Researcher: A single phenylalanine sits among glutamates at this site on the target, an HMA domain-containing protein from Bacteroidota.

The target sequence is: MQTLRFTTSINCGNCVRAVTPALNELAGAGNWQVDTAVPEKVLTVQSDKLTPEQVVAAVQEEGFEITEA

The starting antibody Fv, numbered sequentially along each chain, is: VH: QVQLVQSGAEVKKPGSSVKVSCKASGGSSSNGAGSWVRQAPGQGLEWMGGISVVLGKANYAQKFQGRVTITADESTSTAYMELSSLRSEDTAVYYCARKGMPTFEDPSGAPNALAIWGQGTTVTVSS VL: QSALTQPASVSASPGQSITISCTGTSSEIGDDNFVSWYQQHPGKAPKLLIFDDDERPSGVSHRFSGSKSGNTASLTISGLQAEDEADYYCSSILGSHVWVFGTGTKVTVL

Backbone model:
Amino acid sequence: MQTLRFTTSINCGNCVRAVTPALNELAGAGNWQVDTAVPEKVLTVQSDKLTPEQVVAAVQEEGFEITEA
Amino acid sequence: QVQLVQSGAEVKKPGSSVKVSCKASGGSSSNGAGSWVRQAPGQGLEWMGGISVVLGKANYAQKFQGRVTITADESTSTAYMELSSLRSEDTAVYYCARKGMPTFEDPSGAPNALAIWGQGTTVTVSS
Amino acid sequence: QSALTQPASVSASPGQSITISCTGTSSEIGDDNFVSWYQQHPGKAPKLLIFDDDERPSGVSHRFSGSKSGNTASLTISGLQAEDEADYYCSSILGSHVWVFGTGTKVTVL
């Protein structure tokens, strides 16, 4: 199990709700979190099979910017 | 800024098919995910369907189920909409559209709206 | 699938304010559905005015405002100007990449 970290533009509760269906399907519910209280809007993903590129693509498809931290 | 450029106008006979392309260019590249919306002359906007490439899912409005196929080519950032068994009432302008992206510089983008639209493709179905 | 209900037309004089309603079922416009609004001038693609019920994209005039209450969303245009003469559509996101549009409202500036 590895923790992947990203800086994102997921900046509010509505933005988190917008990415939730995609991230739940990709990583599983409970295996990801967004900290919107910090300027970086950090997304963390716990997985033993996902690559940073897969997470980036999923988040970008939902309309957000993202870079690996 | 991302731009969506669609293929050119088409004139088709009833019973045939049309395939419209939508290529993303400029700004951040995309994998072709998005929606298709049509507008018949003098009528409103009508959502036809959309695709998530990463999830491998396409969803279609019930009205078009069975006649529409939406696909994407990730390597060219191009989406396609194919409508079969064309009828005269399928005469319309067909738009591709995508969610907007909040950027690090402009976090007020539009993740829950269709912020980016193609120029539209006119399809005329006549005998 | 039905469209969201909008008035067919609204007219007002320059400088006045108008409000356009957009009504759906509880599954179309509810707590979990984000409403957006689009302006369309003749021969042009739609342009996003409002997202997430009440947010404006960069570059959209503060004269446009949105709200949502119950199963009805509203677009208000204050300080009406000639260039606001266009068609206006609401839309709601029903699921990942699944949408419904309103019937459209023609705004005429007298």

Modeller: The structures and changes in binding discussed here are all computed, not measured.

Researcher: Heavy-chain A33 grazes target E61, and heavy-chain P107 has a backbone hydrogen bond with target N11. What do A33I and P107V do?

Modeller: Predicted binding is about the same, so the starting design remains the incumbent, our best so far. Heavy-chain I33 finds no steady contact, while V107 keeps the bond and rests against target N11.

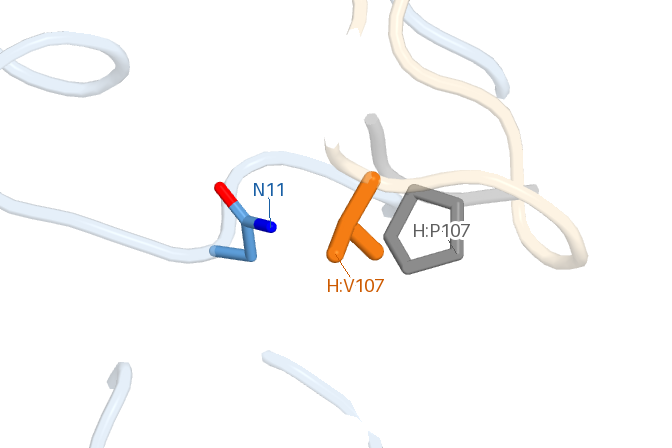
Heavy-chain P107V beside target N11, with the old side chain gray, the new one orange and the target blue. Throughout, dashed lines are the polar contacts of just the one model drawn; the text follows the consensus of the predictions, so the two can differ.

Researcher: Heavy-chain V53 makes a backbone hydrogen bond to target E61, and heavy-chain M101 lies against target G63 and F64. What about V53P with M101F?

Modeller: That design is predicted to bind worse. Its pose is too uncertain to explain why, and neither substitution is kept.

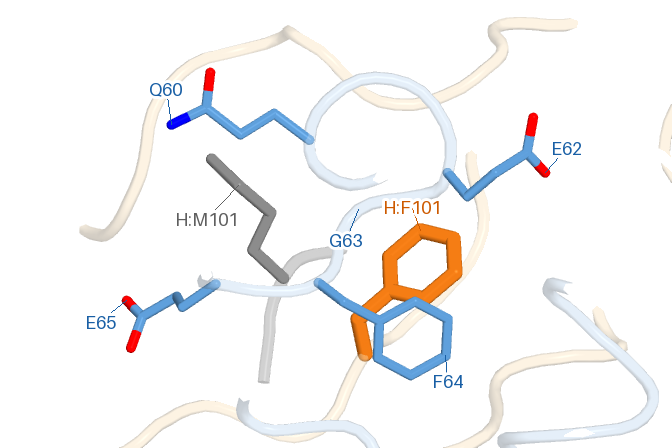
Heavy-chain M101F near target G63 and F64.

Researcher: Heavy-chain L55, in CDR-H2, touches target helix residues A22 and E25. How does L55F fare?

Modeller: Modelled binding hardly changes, so leucine stays, although the ring also reaches target L26.

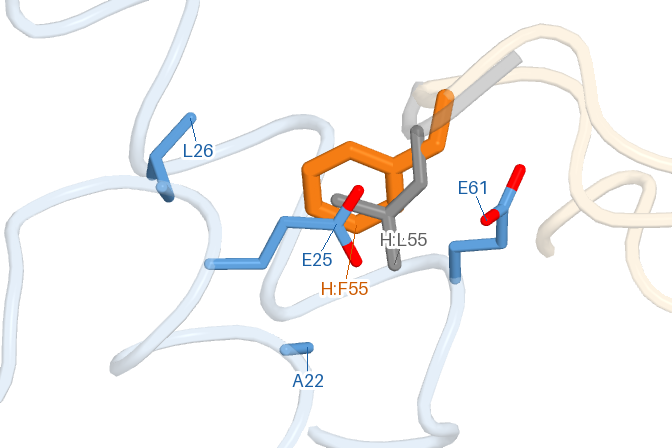
Heavy-chain L55F with target A22, E25 and L26.

Researcher: In CDR-H3, heavy-chain P102 touches target F64 and has a backbone bond to target S9, while heavy-chain T103 meets target E65. And P102V with T103S?

Modeller: This design is predicted to bind far better and becomes the incumbent. The earlier contacts persist, and valine adds packing against target S9 and backbone-to-backbone hydrogen bonds with target G63 and E65. The backbone NH that proline lacks may permit this pairing, though this design alone cannot separate the substitutions.

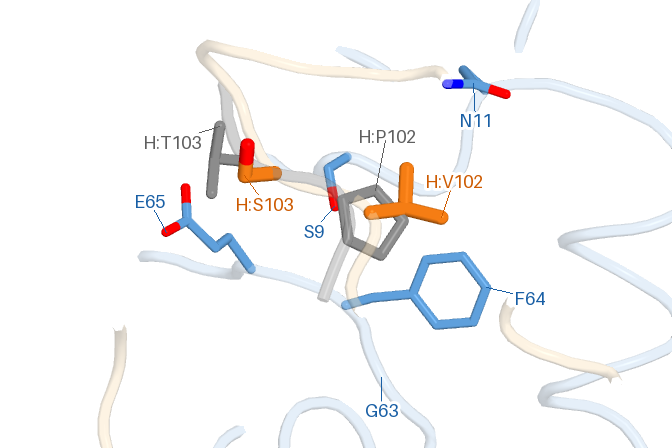
Heavy-chain P102V and T103S with target S9, G63, F64 and E65.

Researcher: Heavy-chain L55 still touches target A22 and E25. What does L55F do in this background?

Modeller: Here it is predicted to bind better, and it is kept. The ring again adds target L26, while light-chain S96 trades a hydrogen bond to target E62 for contact with target P21. Broader hydrophobic packing may help, but the ring's contacts don't explain why it was neutral earlier.

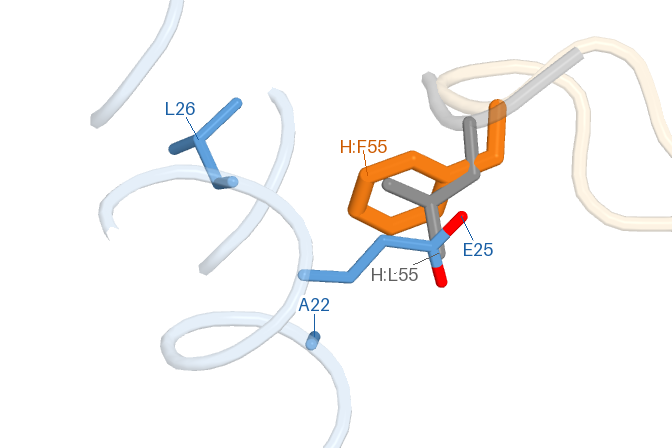
Heavy-chain L55F beside target A22, E25 and L26.

Researcher: Heavy-chain S52 hydrogen-bonds to target E61. What follows from S52F?

Modeller: Worse predicted binding, so serine stays. The ring contacts target A22, E61 and E62, but the serine's bond disappears, as does that from heavy-chain N31 to target E61. Crowding a carboxylate while removing its partners is probably costly.

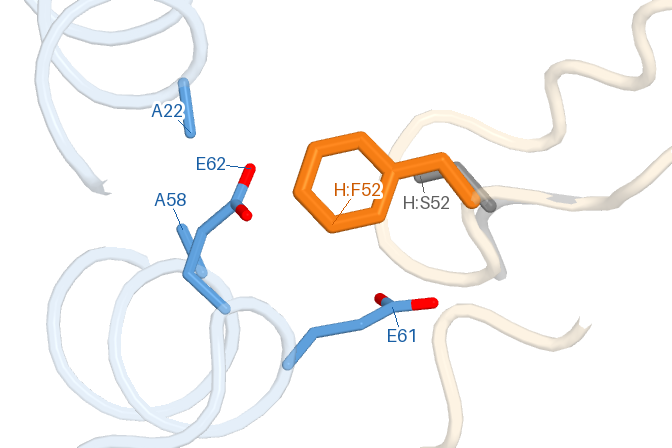
Heavy-chain S52F among target A22, E61 and E62.

Researcher: Heavy-chain V102 pairs with the target backbone, and heavy-chain P111 touches target A18 and F64. Suppose V102P comes with P111Y?

Modeller: The pair is predicted to bind far worse and is dropped. Tyrosine adds target N14 and C15, but proline loses the backbone bonds to target G63 and E65, a plausible cause. Tyrosine's own effect is unresolved.

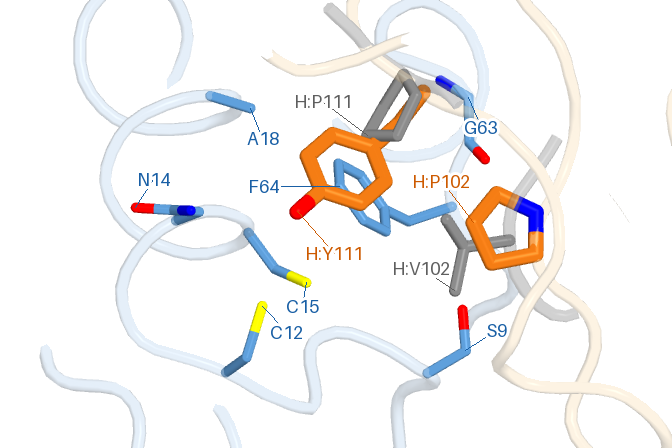
Heavy-chain V102P and P111Y with target N14, C15, G63 and F64.

Researcher: Heavy-chain S103 rests against target E65. What about reverting it alone, with S103T?

Modeller: Predicted binding holds level, and the incumbent stands. Threonine makes the same contact, which suggests that valine supplied the earlier gain.

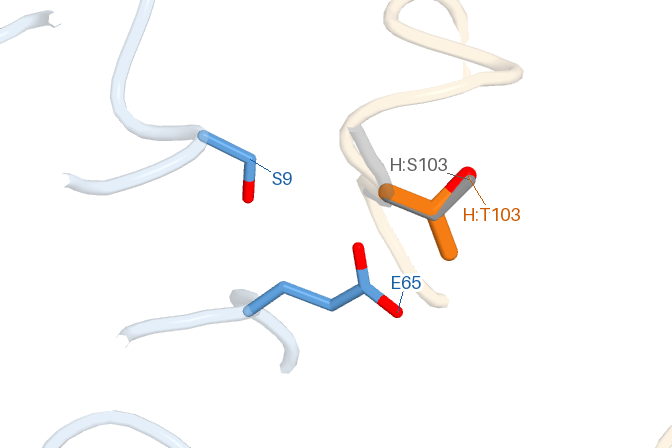
Heavy-chain S103T near target S9 and E65.

Researcher: Heavy-chain F104 covers target T7, T8, S9, E65 and I66, with a backbone bond to E65. What happens with F104P?

Modeller: The design is predicted to bind about as well, and phenylalanine stays. Proline only brushes target S9 and E65, and heavy-chain V102 loses its bond to target E65. The contacts don't explain this tolerance.

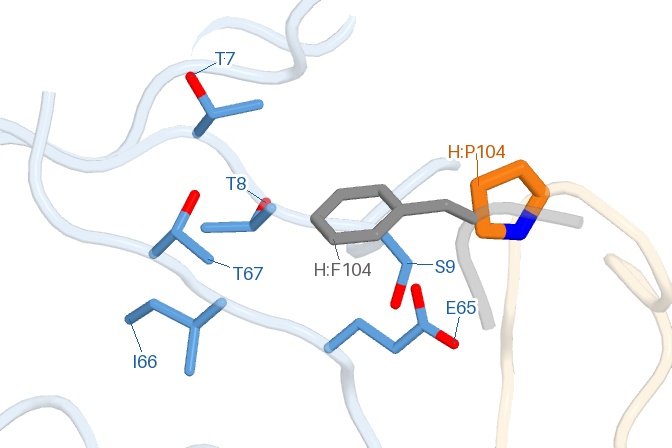
Heavy-chain F104P with target T7, T8, S9, E65 and I66.

Researcher: Light-chain F34, in CDR-L1, touches target N14 and R17, while light-chain I93, in CDR-L3, has no stable target contact. How about F34L with I93N?

Modeller: Together they are predicted to bind better, giving a new incumbent. Leucine keeps the same partners, asparagine gains none, and light-chain D31 loses its backbone bond to target R17. None of that accounts for the gain, and neither substitution can be credited alone.

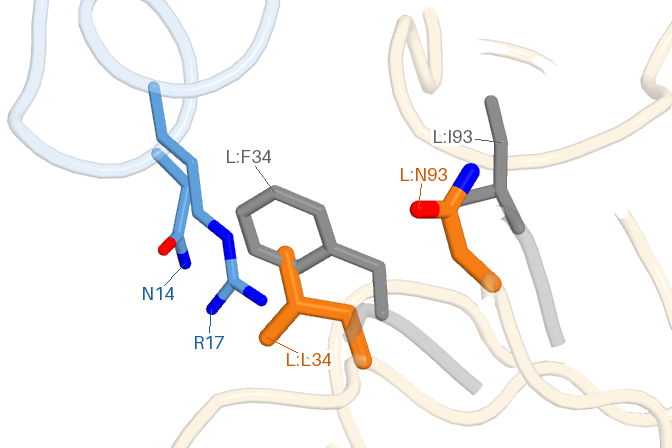
Light-chain F34L and I93N with target N14 and R17.

Researcher: Heavy-chain P107 now only skims target N11. And P107T?

Modeller: There is no appreciable change in predicted binding, so proline remains, despite threonine's fuller contact with target N11.

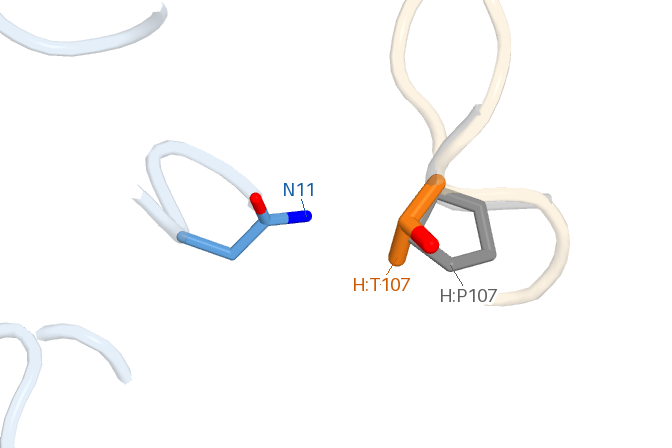
Heavy-chain P107T beside target N11.

Researcher: Light-chain H97, in CDR-L3, hydrogen-bonds to target E62. What does H97N do?

Modeller: It is predicted to bind worse and is set aside. Asparagine makes no lasting contact, perhaps because it is too short to reach the carboxylate. Heavy-chain N31 also lets go of target E61.

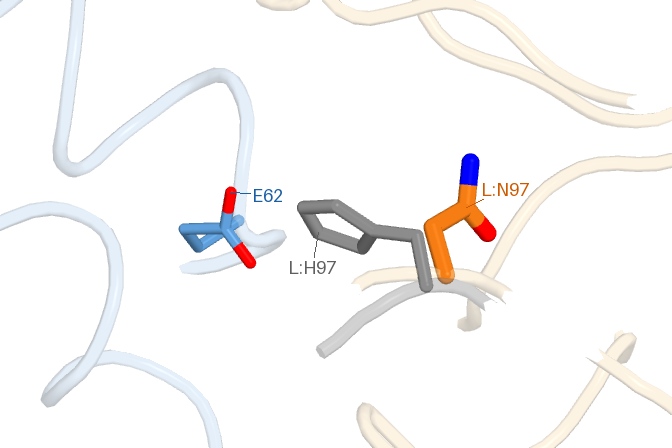
Light-chain H97N near target E62.

Researcher: Heavy-chain F55 lies against target A22, E25 and L26, and heavy-chain N112 bonds to the backbone of target N14. What of F55Y with N112G?

Modeller: Predicted binding is far worse, so both are discarded. Tyrosine swaps packing against target A22 for a bond to its backbone. Glycine loses the bond to target N14, as does light-chain D52. Lost bonds, a looser loop or the added hydroxyl could each contribute.

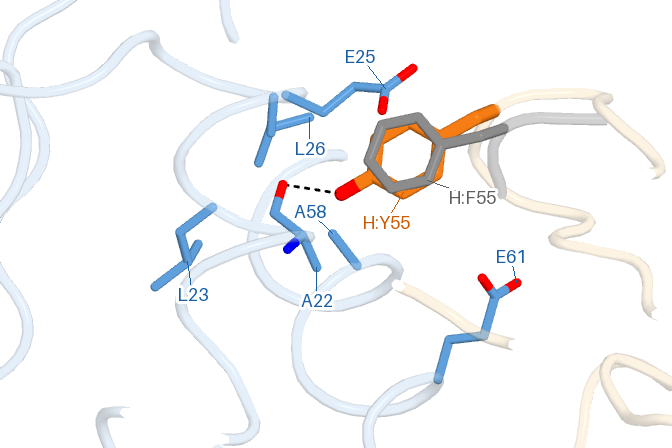
Heavy-chain F55Y with target A22, E25 and L26.

Researcher: Heavy-chain V54 contacts target A57, A58 and E61, with a backbone bond to E61, and heavy-chain G100 grazes target G63. How do V54T and G100V fare?

Modeller: The incumbent stays, as this design is predicted to bind far worse. Threonine adds hydrogen bonds to target A57 and E61, the new valine gains nothing, and heavy-chain S103 leaves target E65. Replacing glycine may distort CDR-H3, or burying a hydroxyl may cost more than its bonds repay.

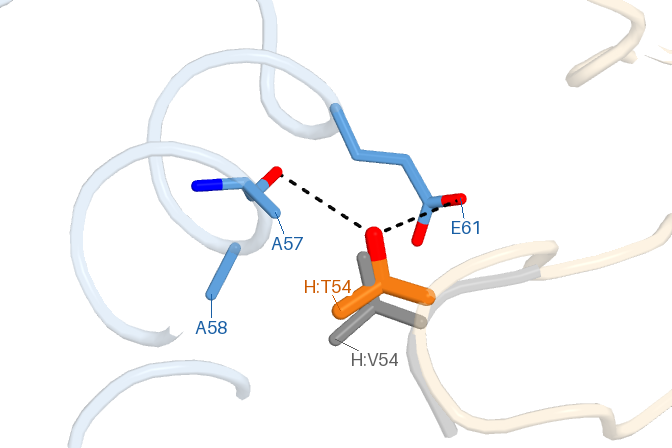
Heavy-chain V54T beside target A57, A58 and E61.

Researcher: Heavy-chain V102 has backbone bonds with target S9, G63 and E65. What does V102P do by itself?

Modeller: Alone, it is predicted to bind far worse, so valine stays. Proline retains the bond to target S9 and contact with F64, but loses the pairing with G63 and E65. This isolates the position and supports a role for its backbone NH.

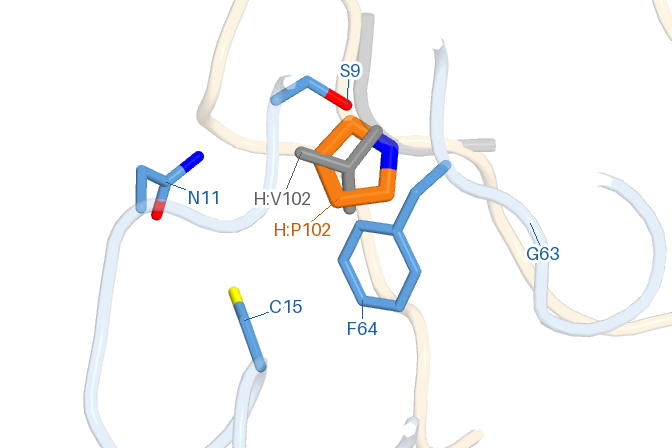
Heavy-chain V102P with target S9, G63 and F64.

Researcher: Heavy-chain S52 bonds to target E61, and light-chain D32 now just brushes target R17. What about heavy-chain S52N with light-chain D32E?

Modeller: The combination is predicted to bind worse and is not kept. Glutamate still hardly reaches target R17. Asparagine bonds to target E62 instead, while heavy-chain N31 and V54 lose their bonds to target E61. As with heavy-chain S52F, disturbing that network may be responsible.

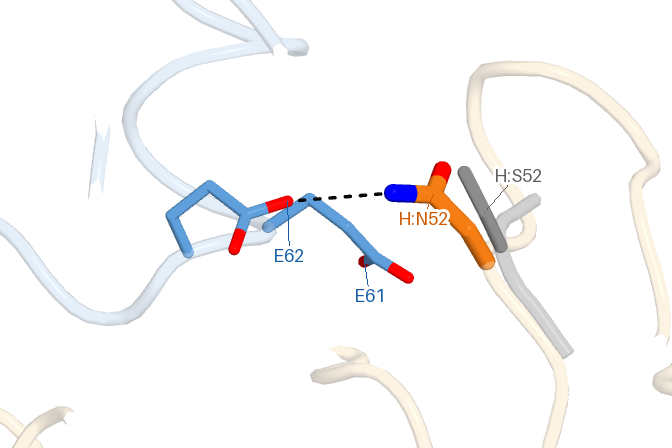
Heavy-chain S52N near target E61 and E62.

Researcher: Which design is best overall?

Modeller: The one carrying heavy-chain L55F, P102V and T103S with light-chain F34L and I93N. It is predicted to bind far better than the start, with a confidently modelled interface.

Its sequence is: VH: QVQLVQSGAEVKKPGSSVKVSCKASGGSSSNGAGSWVRQAPGQGLEWMGGISVVFGKANYAQKFQGRVTITADESTSTAYMELSSLRSEDTAVYYCARKGMVSFEDPSGAPNALAIWGQGTTVTVSS VL: QSALTQPASVSASPGQSITISCTGTSSEIGDDNLVSWYQQHPGKAPKLLIFDDDERPSGVSHRFSGSKSGNTASLTISGLQAEDEADYYCSSNLGSHVWVFGTGTKVTVL

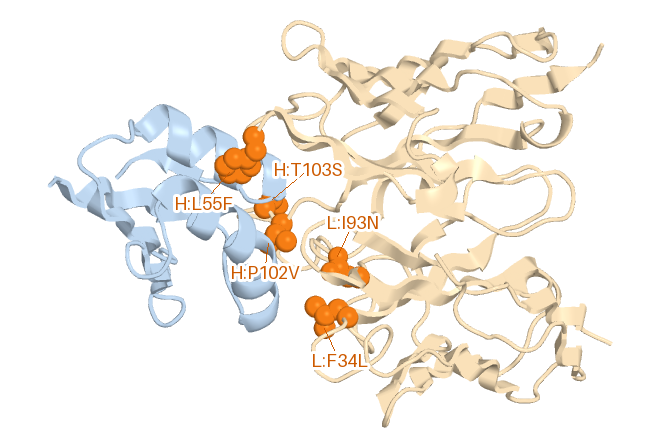
The final complex, with the target pale blue, the binder pale orange and the substituted side chains as orange spheres.

Researcher: What does this target want from a binder?

Modeller: Above all, the predictions favor valine over proline at heavy-chain 102, apparently for backbone pairing on either side of target F64. They favor hydrogen-bond donors that fit target E61 and E62, namely a small serine at heavy-chain 52 and histidine at light-chain 97. Phenylalanine at heavy-chain 55 suits the target helix, though its advantage appears only with the revised CDR-H3. Heavy-chain 103, 104 and 107 tolerate the substitutions tried.

The predictions argue against bulk at heavy-chain 52 and against stripping those glutamates of their partners. They also disfavor heavy-chain F55Y with N112G and V54T with G100V, although each is judged only as a pair.